Researcher: The target is a MerR family transcriptional regulator from Bacillota, possibly just one domain of it: MTLREICETLEVSRRAIQGYENAGLVKATGRNKYGHLLYDDKAKERIAKIRFYQQLGLSIADITSIIDAPNQVVRNVLEQQVQKLVKEQMKMDDLIKEANQIIDRLKNENDK

The starting antibody Fv, numbered sequentially along each chain, is: VH: QVQLQESGPGLVAPSQSLSITCTVSGFSETSSSVNWVRQPPGKGLEWLGMILSNGKTYYNSALKSRLSISKDNSKSQVFLKMNSLHTDDTARYYCARSKHLAFAYWGQGTTLTVSS VL: DIVLTQSPASLSASVGETVTITCRASGNVALLLAWYQQKQGKSPQLLVYYGSRLADGVPSRFSGSGSGTQYSLKINSLQPDDFGSYYCQHLLVIPLTFGGGTKLEIK

The predicted pose of the binder on its target:
Amino acid sequence: MTLREICETLEVSRRAIQGYENAGLVKATGRNKYGHLLYDDKAKERIAKIRFYQQLGLSIADITSIIDAPNQVVRNVLEQQVQKLVKEQMKMDDLIKEANQIIDRLKNENDK
Amino acid sequence: QVQLQESGPGLVAPSQSLSITCTVSGFSETSSSVNWVRQPPGKGLEWLGMILSNGKTYYNSALKSRLSISKDNSKSQVFLKMNSLHTDDTARYYCARSKHLAFAYWGQGTTLTVSS
Amino acid sequence: DIVLTQSPASLSASVGETVTITCRASGNVALLLAWYQQKQGKSPQLLVYYGSRLADGVPSRFSGSGSGTQYSLKINSLQPDDFGSYYCQHLLVIPLTFGGGTKLEIK
């Protein structure tokens, strides 16, 4: 597949793939007769895995440290990421409660 | 909301050709692929092929010699053509659109019967 | 081509039970695996994408898990409305093949 086709089928931006290549995480497999970059099935698989970790909130540096690492290293990094996400969820819950209190107050004012 | 609807001839004779139209309506992304899937009666799902936003097509290799997928962006339509029909091509034909790396939007399907 | 082998091919269970359906891929699909529910006479509907993420409106009693070549769909507290067929699909490489399906019958 070409770079454009990879971007469409994996729902990844060109900029993201360029970032992966700049970090040495993946390389294009070749070029077609028009000069477009090509990615084989293994490159596509690797891009999909990098994208999944990035969607979990891992940085490129984190992904570089775990993409080829033993399972224990991957687990440790993911456990820390889960703790961070739980803290962010708690903050979001608090914001939702505060906004709902304001909404309820404004509804009572209009009903008067 | 993305909506898809297939329309086709219903009944065709063996050796003839099929043309099914997928009409996409509602709020939609023009950058996602459209896929064709069929399901023979009482059987599982079979992916037939797809067309990308740039018009590039990919086909199931088992059917590639008989399939053609094309589109008309001005009418928001995608076309599936299949030549040299066999009775084994009797199935319900679906178009589907990808979101989140899965087929999130399906049409209701249209039934093709290939019979004398 | 990547072949997806679902098991079991058919399953009977009672309301309230927990069931698990498996999908084994002949090659790594890199979490690009979806699960669909198809009720009799209806179009397939997306349940799970990216191996484990629930589609909008899907009850939390459904869950997907797995990685690499081995994936599972779990249905907790089975309801009468869960009767139907279930399919896995990979979306990594052409062709985007489906598993053979699992028919879930509720006793």

Modeller: All structures and effects here come from computation, and none from experiment.

Researcher: What happens with L:A30Y and L:L92D in the light chain?

Modeller: Computed binding goes down. Originally L:A30 grazes target E45 and A48, while L:L92 rests against E45 and hydrogen bonds to K44 through its backbone. The mutant has no reliable pose. Aspartate beside E45 could be repelled, or tyrosine could be too bulky, but the two effects cannot be separated.

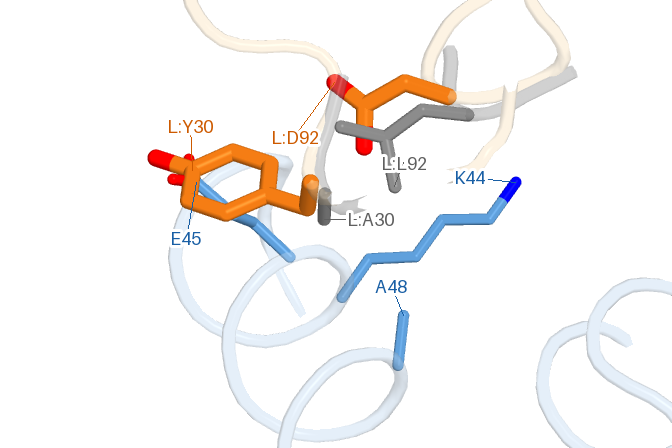
L:L92D and L:A30Y are overlaid on the earlier pose near target K44, E45 and A48, with old side chains gray, new ones orange and target residues blue. Each close-up shows one of several predicted models, with close polar atoms joined by dashes; the text follows the consensus of the predictions, so the two can differ.

Researcher: What about H:S31Y and H:H100N in the heavy chain, together with L:R53W?

Modeller: They are expected to reduce affinity. In the starting design, H:S31 brushes target E8, the H:H100 backbone bonds to E11, and L:R53 lies against Q55 and hydrogen bonds to it. Tryptophan may be a poor substitute for that flexible polar arm, though the mutant's placement is too uncertain to tell.

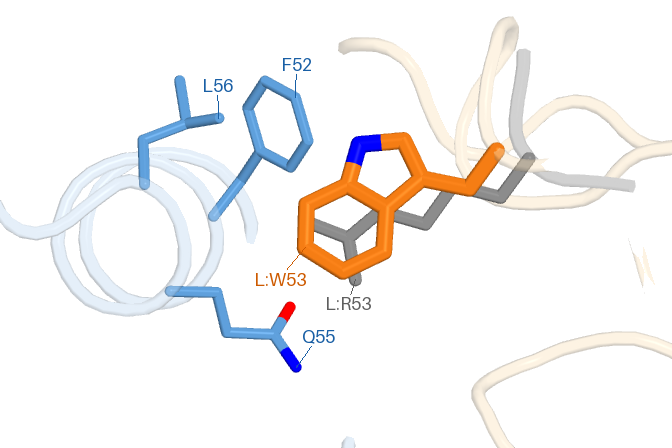
L:R53W is shown with target F52, Q55 and L56.

Researcher: And H:K56S with H:L101H?

Modeller: Computed binding stays about level, but the antibody sits differently. H:K56 loses its packing on target E5, and serine finds no lasting partner. H:L101, which packs against L10 and E11 and makes a backbone bond to E11, becomes a histidine that only skims Q89. With the pose changed, this says little about tolerance at the original site, and the starting design remains the running best.

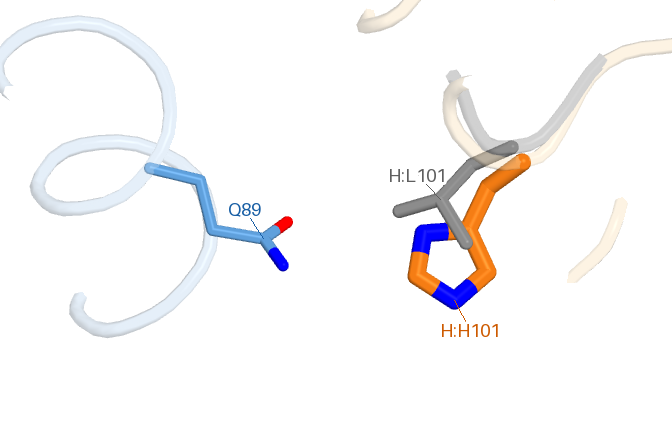
H:L101H appears near target Q89, with the old binder superimposed on the new pose.

Researcher: How do H:S33A and L:L92I fare?

Modeller: Computed binding drops, and no dependable pose emerges. The original residues both hydrogen bond through their backbones, H:S33 to target E8 and L:L92 to K44. Alanine and isoleucine could in principle do the same, so the contacts offer no clear explanation.

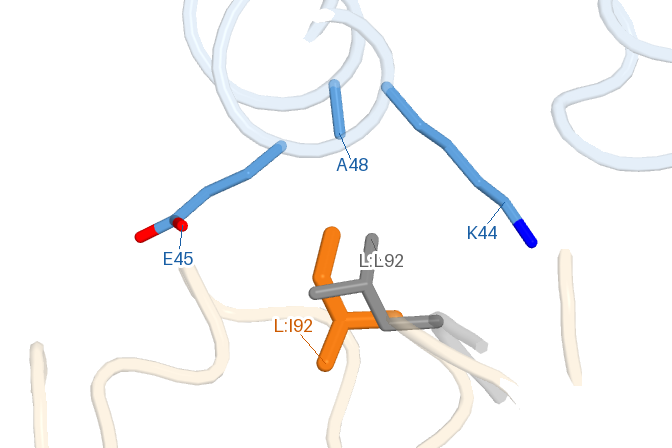
L:L92I is shown beside target K44, E45 and A48.

Researcher: What comes of L:A30V with L:L31M?

Modeller: This pair is expected to enhance affinity. Where alanine only grazes target E45 and A48, L:V30 packs against A48 and K49, and L:M31 keeps the leucine's contact with F52. A somewhat larger nonpolar group plausibly fills the space along this helix better. Elsewhere, L:Y50 gains a hydrogen bond to Q55, while H:S33 loses its backbone bond to E8 and L:L32 loosens from A48. Both replacements enter the running best.

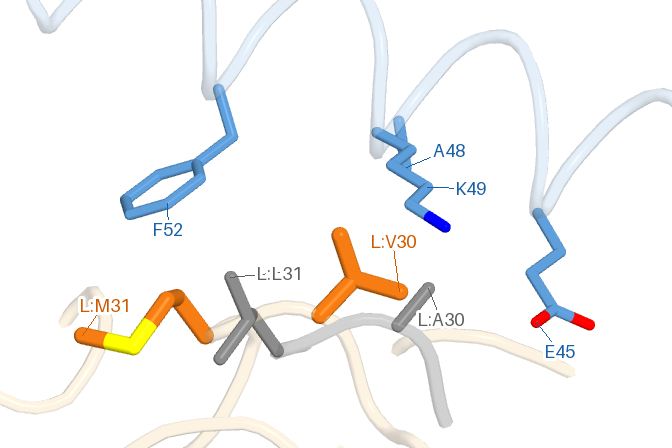
L:A30V and L:L31M are shown with target E45, A48, K49 and F52.

Researcher: What do H:L52I and H:S53F do?

Modeller: Computed binding falls sharply, leaving no trustworthy pose. In the running best, H:L52 lies across target E5, E8 and T9, and H:S53 bonds to E8 through both backbone and side chain. Phenylalanine lacks the hydroxyl and adds a large ring, a likely cost, although isoleucine's different branching may also matter.

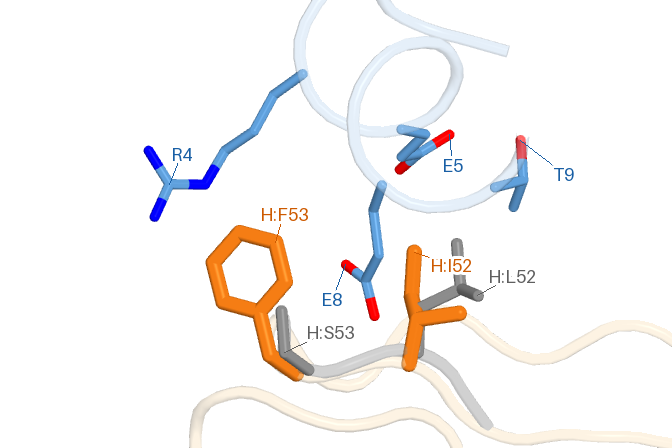
H:L52I and H:S53F are overlaid on the earlier pose near target R4, E5, E8 and T9.

Researcher: And the combination of H:Y58M, H:L101Y and L:Y50A?

Modeller: It is expected to reduce affinity greatly. Each of the original tyrosines both packs and hydrogen bonds: H:Y58 touches target M1 and bonds to E5, while L:Y50 does both with Q55. Their replacements have neither ring nor hydroxyl, and H:L101Y adds bulk where leucine meets L10 and E11. Without a credible pose, any of the three could be responsible.

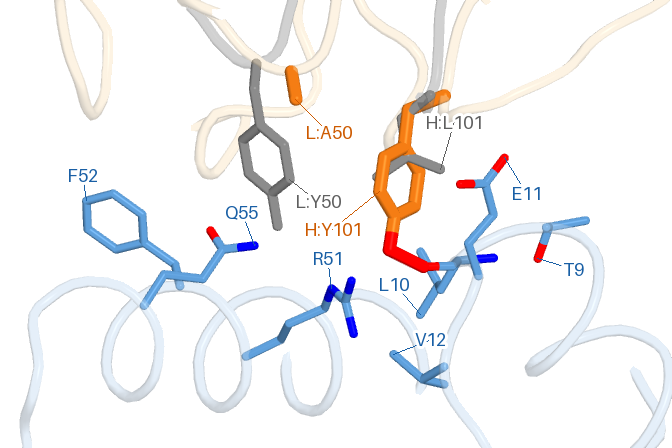
H:L101Y and L:Y50A are shown with target residues including L10, E11, F52 and Q55.

Researcher: What is the effect of H:S32G and H:S33D?

Modeller: Computed binding goes down steeply, and the complex has no well-defined arrangement. Both serines lightly touch target E8 in the running best. Aspartate would bring a negative charge near that glutamate, and glycine might loosen the loop, but both explanations are inferences.

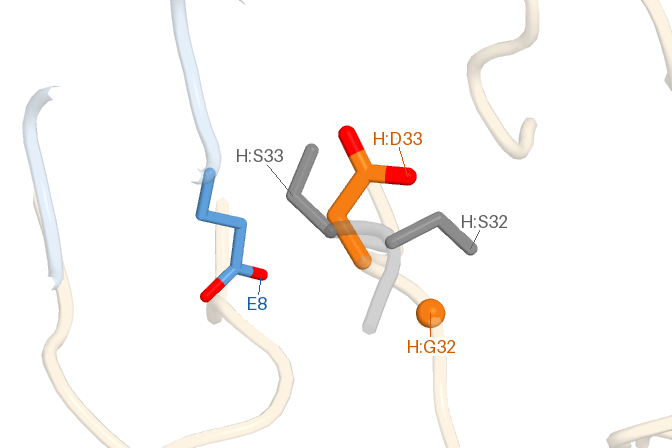
H:S33D and H:S32G are placed on the earlier pose beside target E8.

Researcher: How about H:L52R with H:K99H?

Modeller: A large reduction in affinity is expected. H:L52 normally covers target E5, E8 and T9, and H:K99 just reaches E11. Arginine might seem suited to those glutamates, yet no convincing pose forms. It may fit the leucine's space poorly, or the loss of lysine's dependable positive charge may hurt.

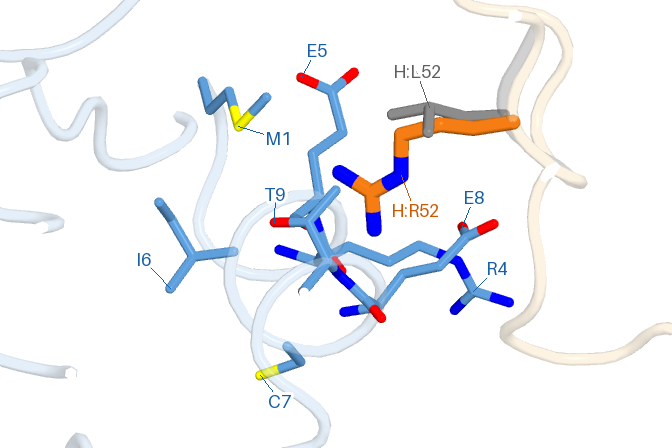
H:L52R is overlaid on the earlier pose among target residues including E5, E8 and T9.

Researcher: What do you see for H:S33G and L:Y50W?

Modeller: Computed binding is essentially unchanged. Glycine turns the serine's faint contact with target E8 into a backbone hydrogen bond. Tryptophan spreads over R51, F52 and Q55 but gives up the tyrosine's hydrogen bond to Q55. Gains and losses may cancel, and neither replacement is kept.

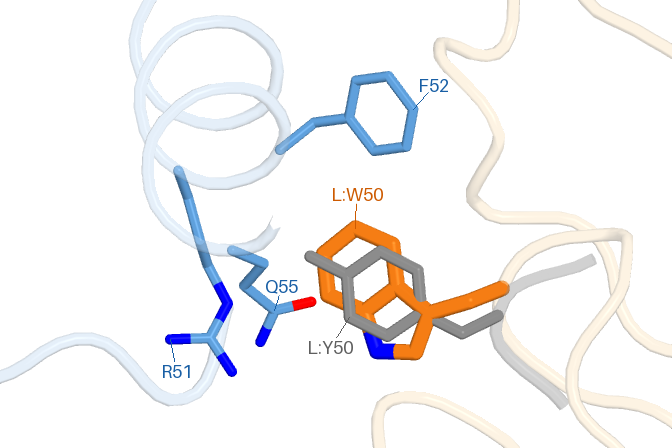
L:Y50W is shown against target R51, F52 and Q55.

Researcher: And H:K99H paired with the reversion L:V30A?

Modeller: Here computed binding goes down a long way, with no reliable pose. Alanine removes the methyl groups that help L:V30 pack on target A48 and K49, and histidine replaces the lysine near E11. Both mutants carrying H:K99H do badly, but it never appears alone, so this does not isolate the valine's value.

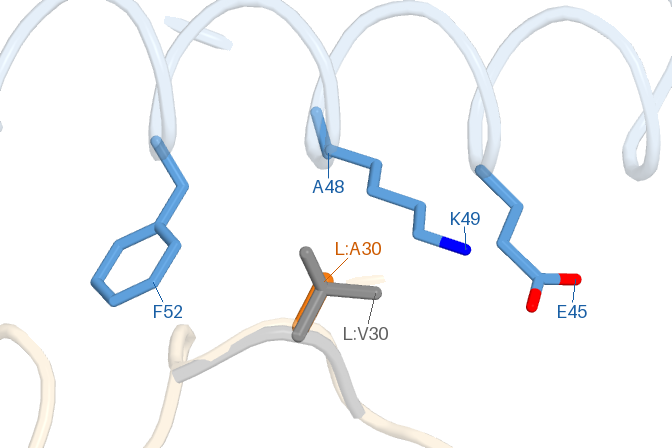
L:V30A is shown with target E45, A48, K49 and F52.

Researcher: What happens with H:L101R, L:Y50N and L:L92Q?

Modeller: They are expected to reduce affinity, and the antibody shifts to another pose. H:R101 leaves target L10 and E11 to bond with D68, N71 and the A69 backbone, coming close to the like charge of K49. L:Q92 trades K44 and E45 for N71 and Q72, while L:N50 has no steady partner in place of Q55. The new hydrogen bonds apparently do not repay what is lost.

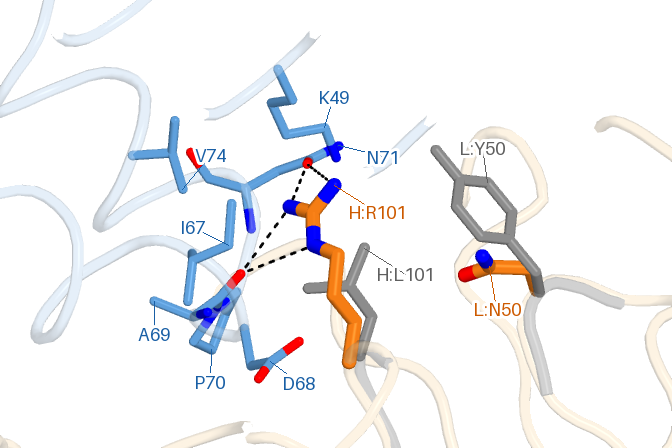
H:L101R and L:Y50N appear with target residues including K49, D68, A69 and N71, with the old binder superimposed on the new pose.

Researcher: What about H:L52Y, H:K56Y and H:H100D?

Modeller: Computed binding drops heavily, and the model cannot place the antibody with confidence. H:L52 and H:K56 both lean on target E5, where two rings might crowd each other. Aspartate would also put a negative charge near E11, the backbone partner of H:H100. Either could contribute.

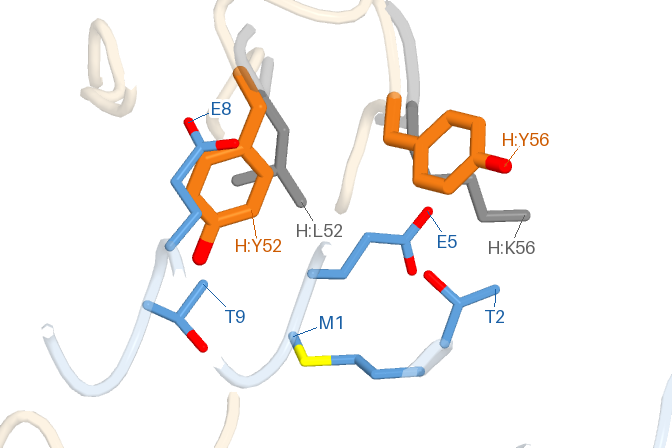
H:L52Y and H:K56Y are overlaid on the earlier pose near target E5, E8 and T9.

Researcher: How do L:L32Y and L:L91R compare?

Modeller: Computed binding goes up. L:L32 has only glancing contact with target L10 and A48, whereas tyrosine packs on both and hydrogen bonds to the L10 backbone. L:L91 has no steady contact, but arginine reaches the backbone of T9. These longer side chains seem to find backbone partners at the end of a target helix, which leucine's side chain cannot bond to. H:S33 also regains its backbone bond to E8, and the pair joins the running best.

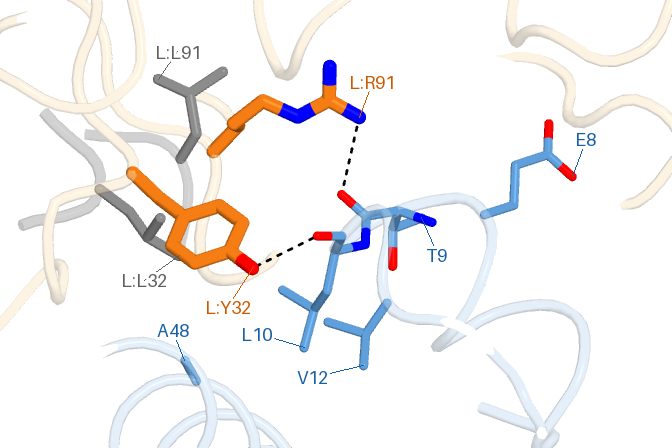
L:L32Y and L:L91R are shown with target residues including T9, L10 and A48.

Researcher: And H:L101I, L:L92Q and L:V93H?

Modeller: This mutant is expected to reduce affinity substantially, and its pose is unresolved. The original nonpolar residues all pack on the target: H:L101 on L10 and E11, L:L92 on E45, and L:V93 on D41. Polar replacements in the light chain, or altered branching in the heavy chain, may disturb that fit.

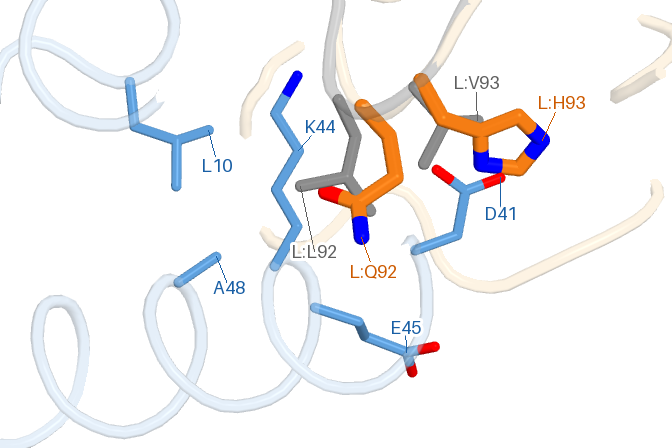
L:L92Q and L:V93H are placed on the earlier pose near target D41, K44 and E45.

Researcher: What results from H:S31I, H:N54D and H:A102G?

Modeller: The three together are expected to enhance affinity, and they pass into the running best. H:N54 hydrogen bonds to target E5, whereas aspartate packs against R4 and E5. Attraction to R4 may outweigh the nearby like charge of E5. H:S53 gains a hydrogen bond to R4, and H:S33 another to E8. H:I31 loses the serine's faint touch on E8, and position H:102 has no steady contact either way, though both could affect loop shape.

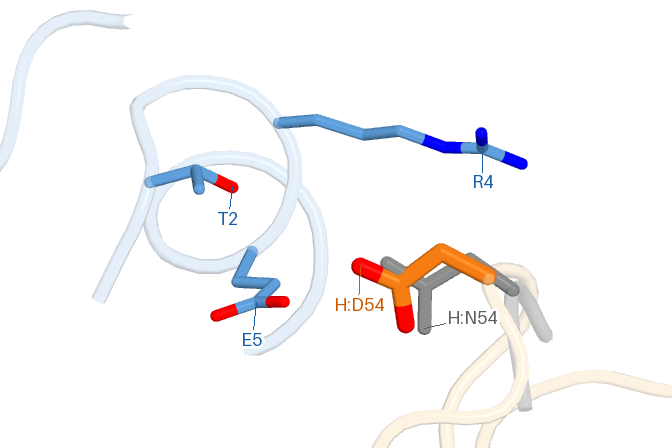
H:N54D is shown with target T2, R4 and E5.

Researcher: What about H:L101I with L:Y50T?

Modeller: Computed binding goes down markedly. Isoleucine preserves the leucine's packing and backbone bond with target E11. Threonine, however, loses the tyrosine's packing on F52 and Q55 and its hydrogen bond to Q55. The L:R53 bond to Q55 also disappears, as do the H:S53 and H:D54 contacts with R4. The shortened L:50 looks the likelier cause, though it is not isolated.

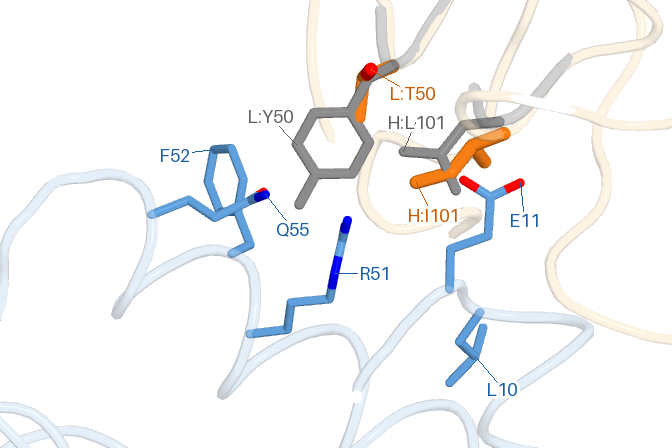
H:L101I and L:Y50T are shown with target L10, E11, R51, F52 and Q55.

Researcher: Which design comes out best overall?

Modeller: The one combining L:A30V, L:L31M, L:L32Y, L:L91R, H:S31I, H:N54D and H:A102G. Its computed binding is far above the starting design's, and its interface is predicted with moderate confidence. Its sequence is: VH: QVQLQESGPGLVAPSQSLSITCTVSGFSETISSVNWVRQPPGKGLEWLGMILSDGKTYYNSALKSRLSISKDNSKSQVFLKMNSLHTDDTARYYCARSKHLGFAYWGQGTTLTVSS VL: DIVLTQSPASLSASVGETVTITCRASGNVVMYLAWYQQKQGKSPQLLVYYGSRLADGVPSRFSGSGSGTQYSLKINSLQPDDFGSYYCQHRLVIPLTFGGGTKLEIK

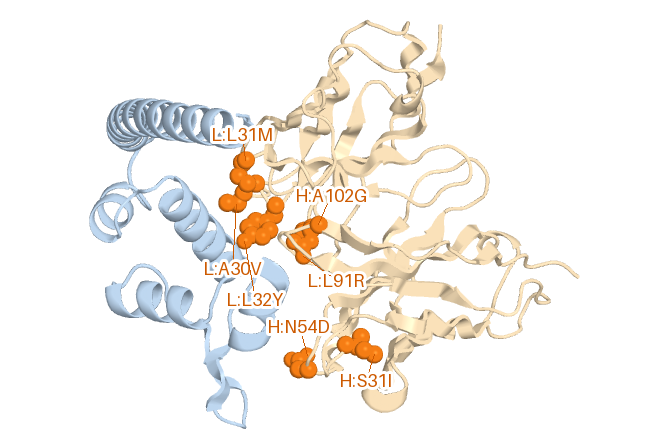
The final complex has the target in pale blue, the binder in pale orange and side chains that differ from the start as orange spheres.

Researcher: So what does this target want from a binder?

Modeller: The predictions favor a grip on two regions. Along target M1 to E11, they favor small hydrogen-bonding residues at H:S33 and H:S53 for E8, leucine at H:52 for packing, and H:K56 and H:Y58 against E5. H:D54 sits by R4, and the backbones of H:H100 and H:L101 hold E11.

Along target D41 to Q55, they favor moderately sized nonpolar side chains at L:V30, L:M31, L:L92 and L:V93, with an aromatic ring at L:50 and L:R53 bonding to Q55. L:Y32 bridges the two regions, packing on L10 and A48 and bonding to the L10 backbone and R51. It arrives with L:R91, whose bond to T9 is not evident in the final model.

The predictions disfavor mutants that shrink L:50, put bulky residues at H:52 or H:53, replace L:L92 or H:K99, or add aspartate at H:33 or H:100 near the target's glutamates. Since every mutant combines replacements, these preferences remain inferences about individual positions.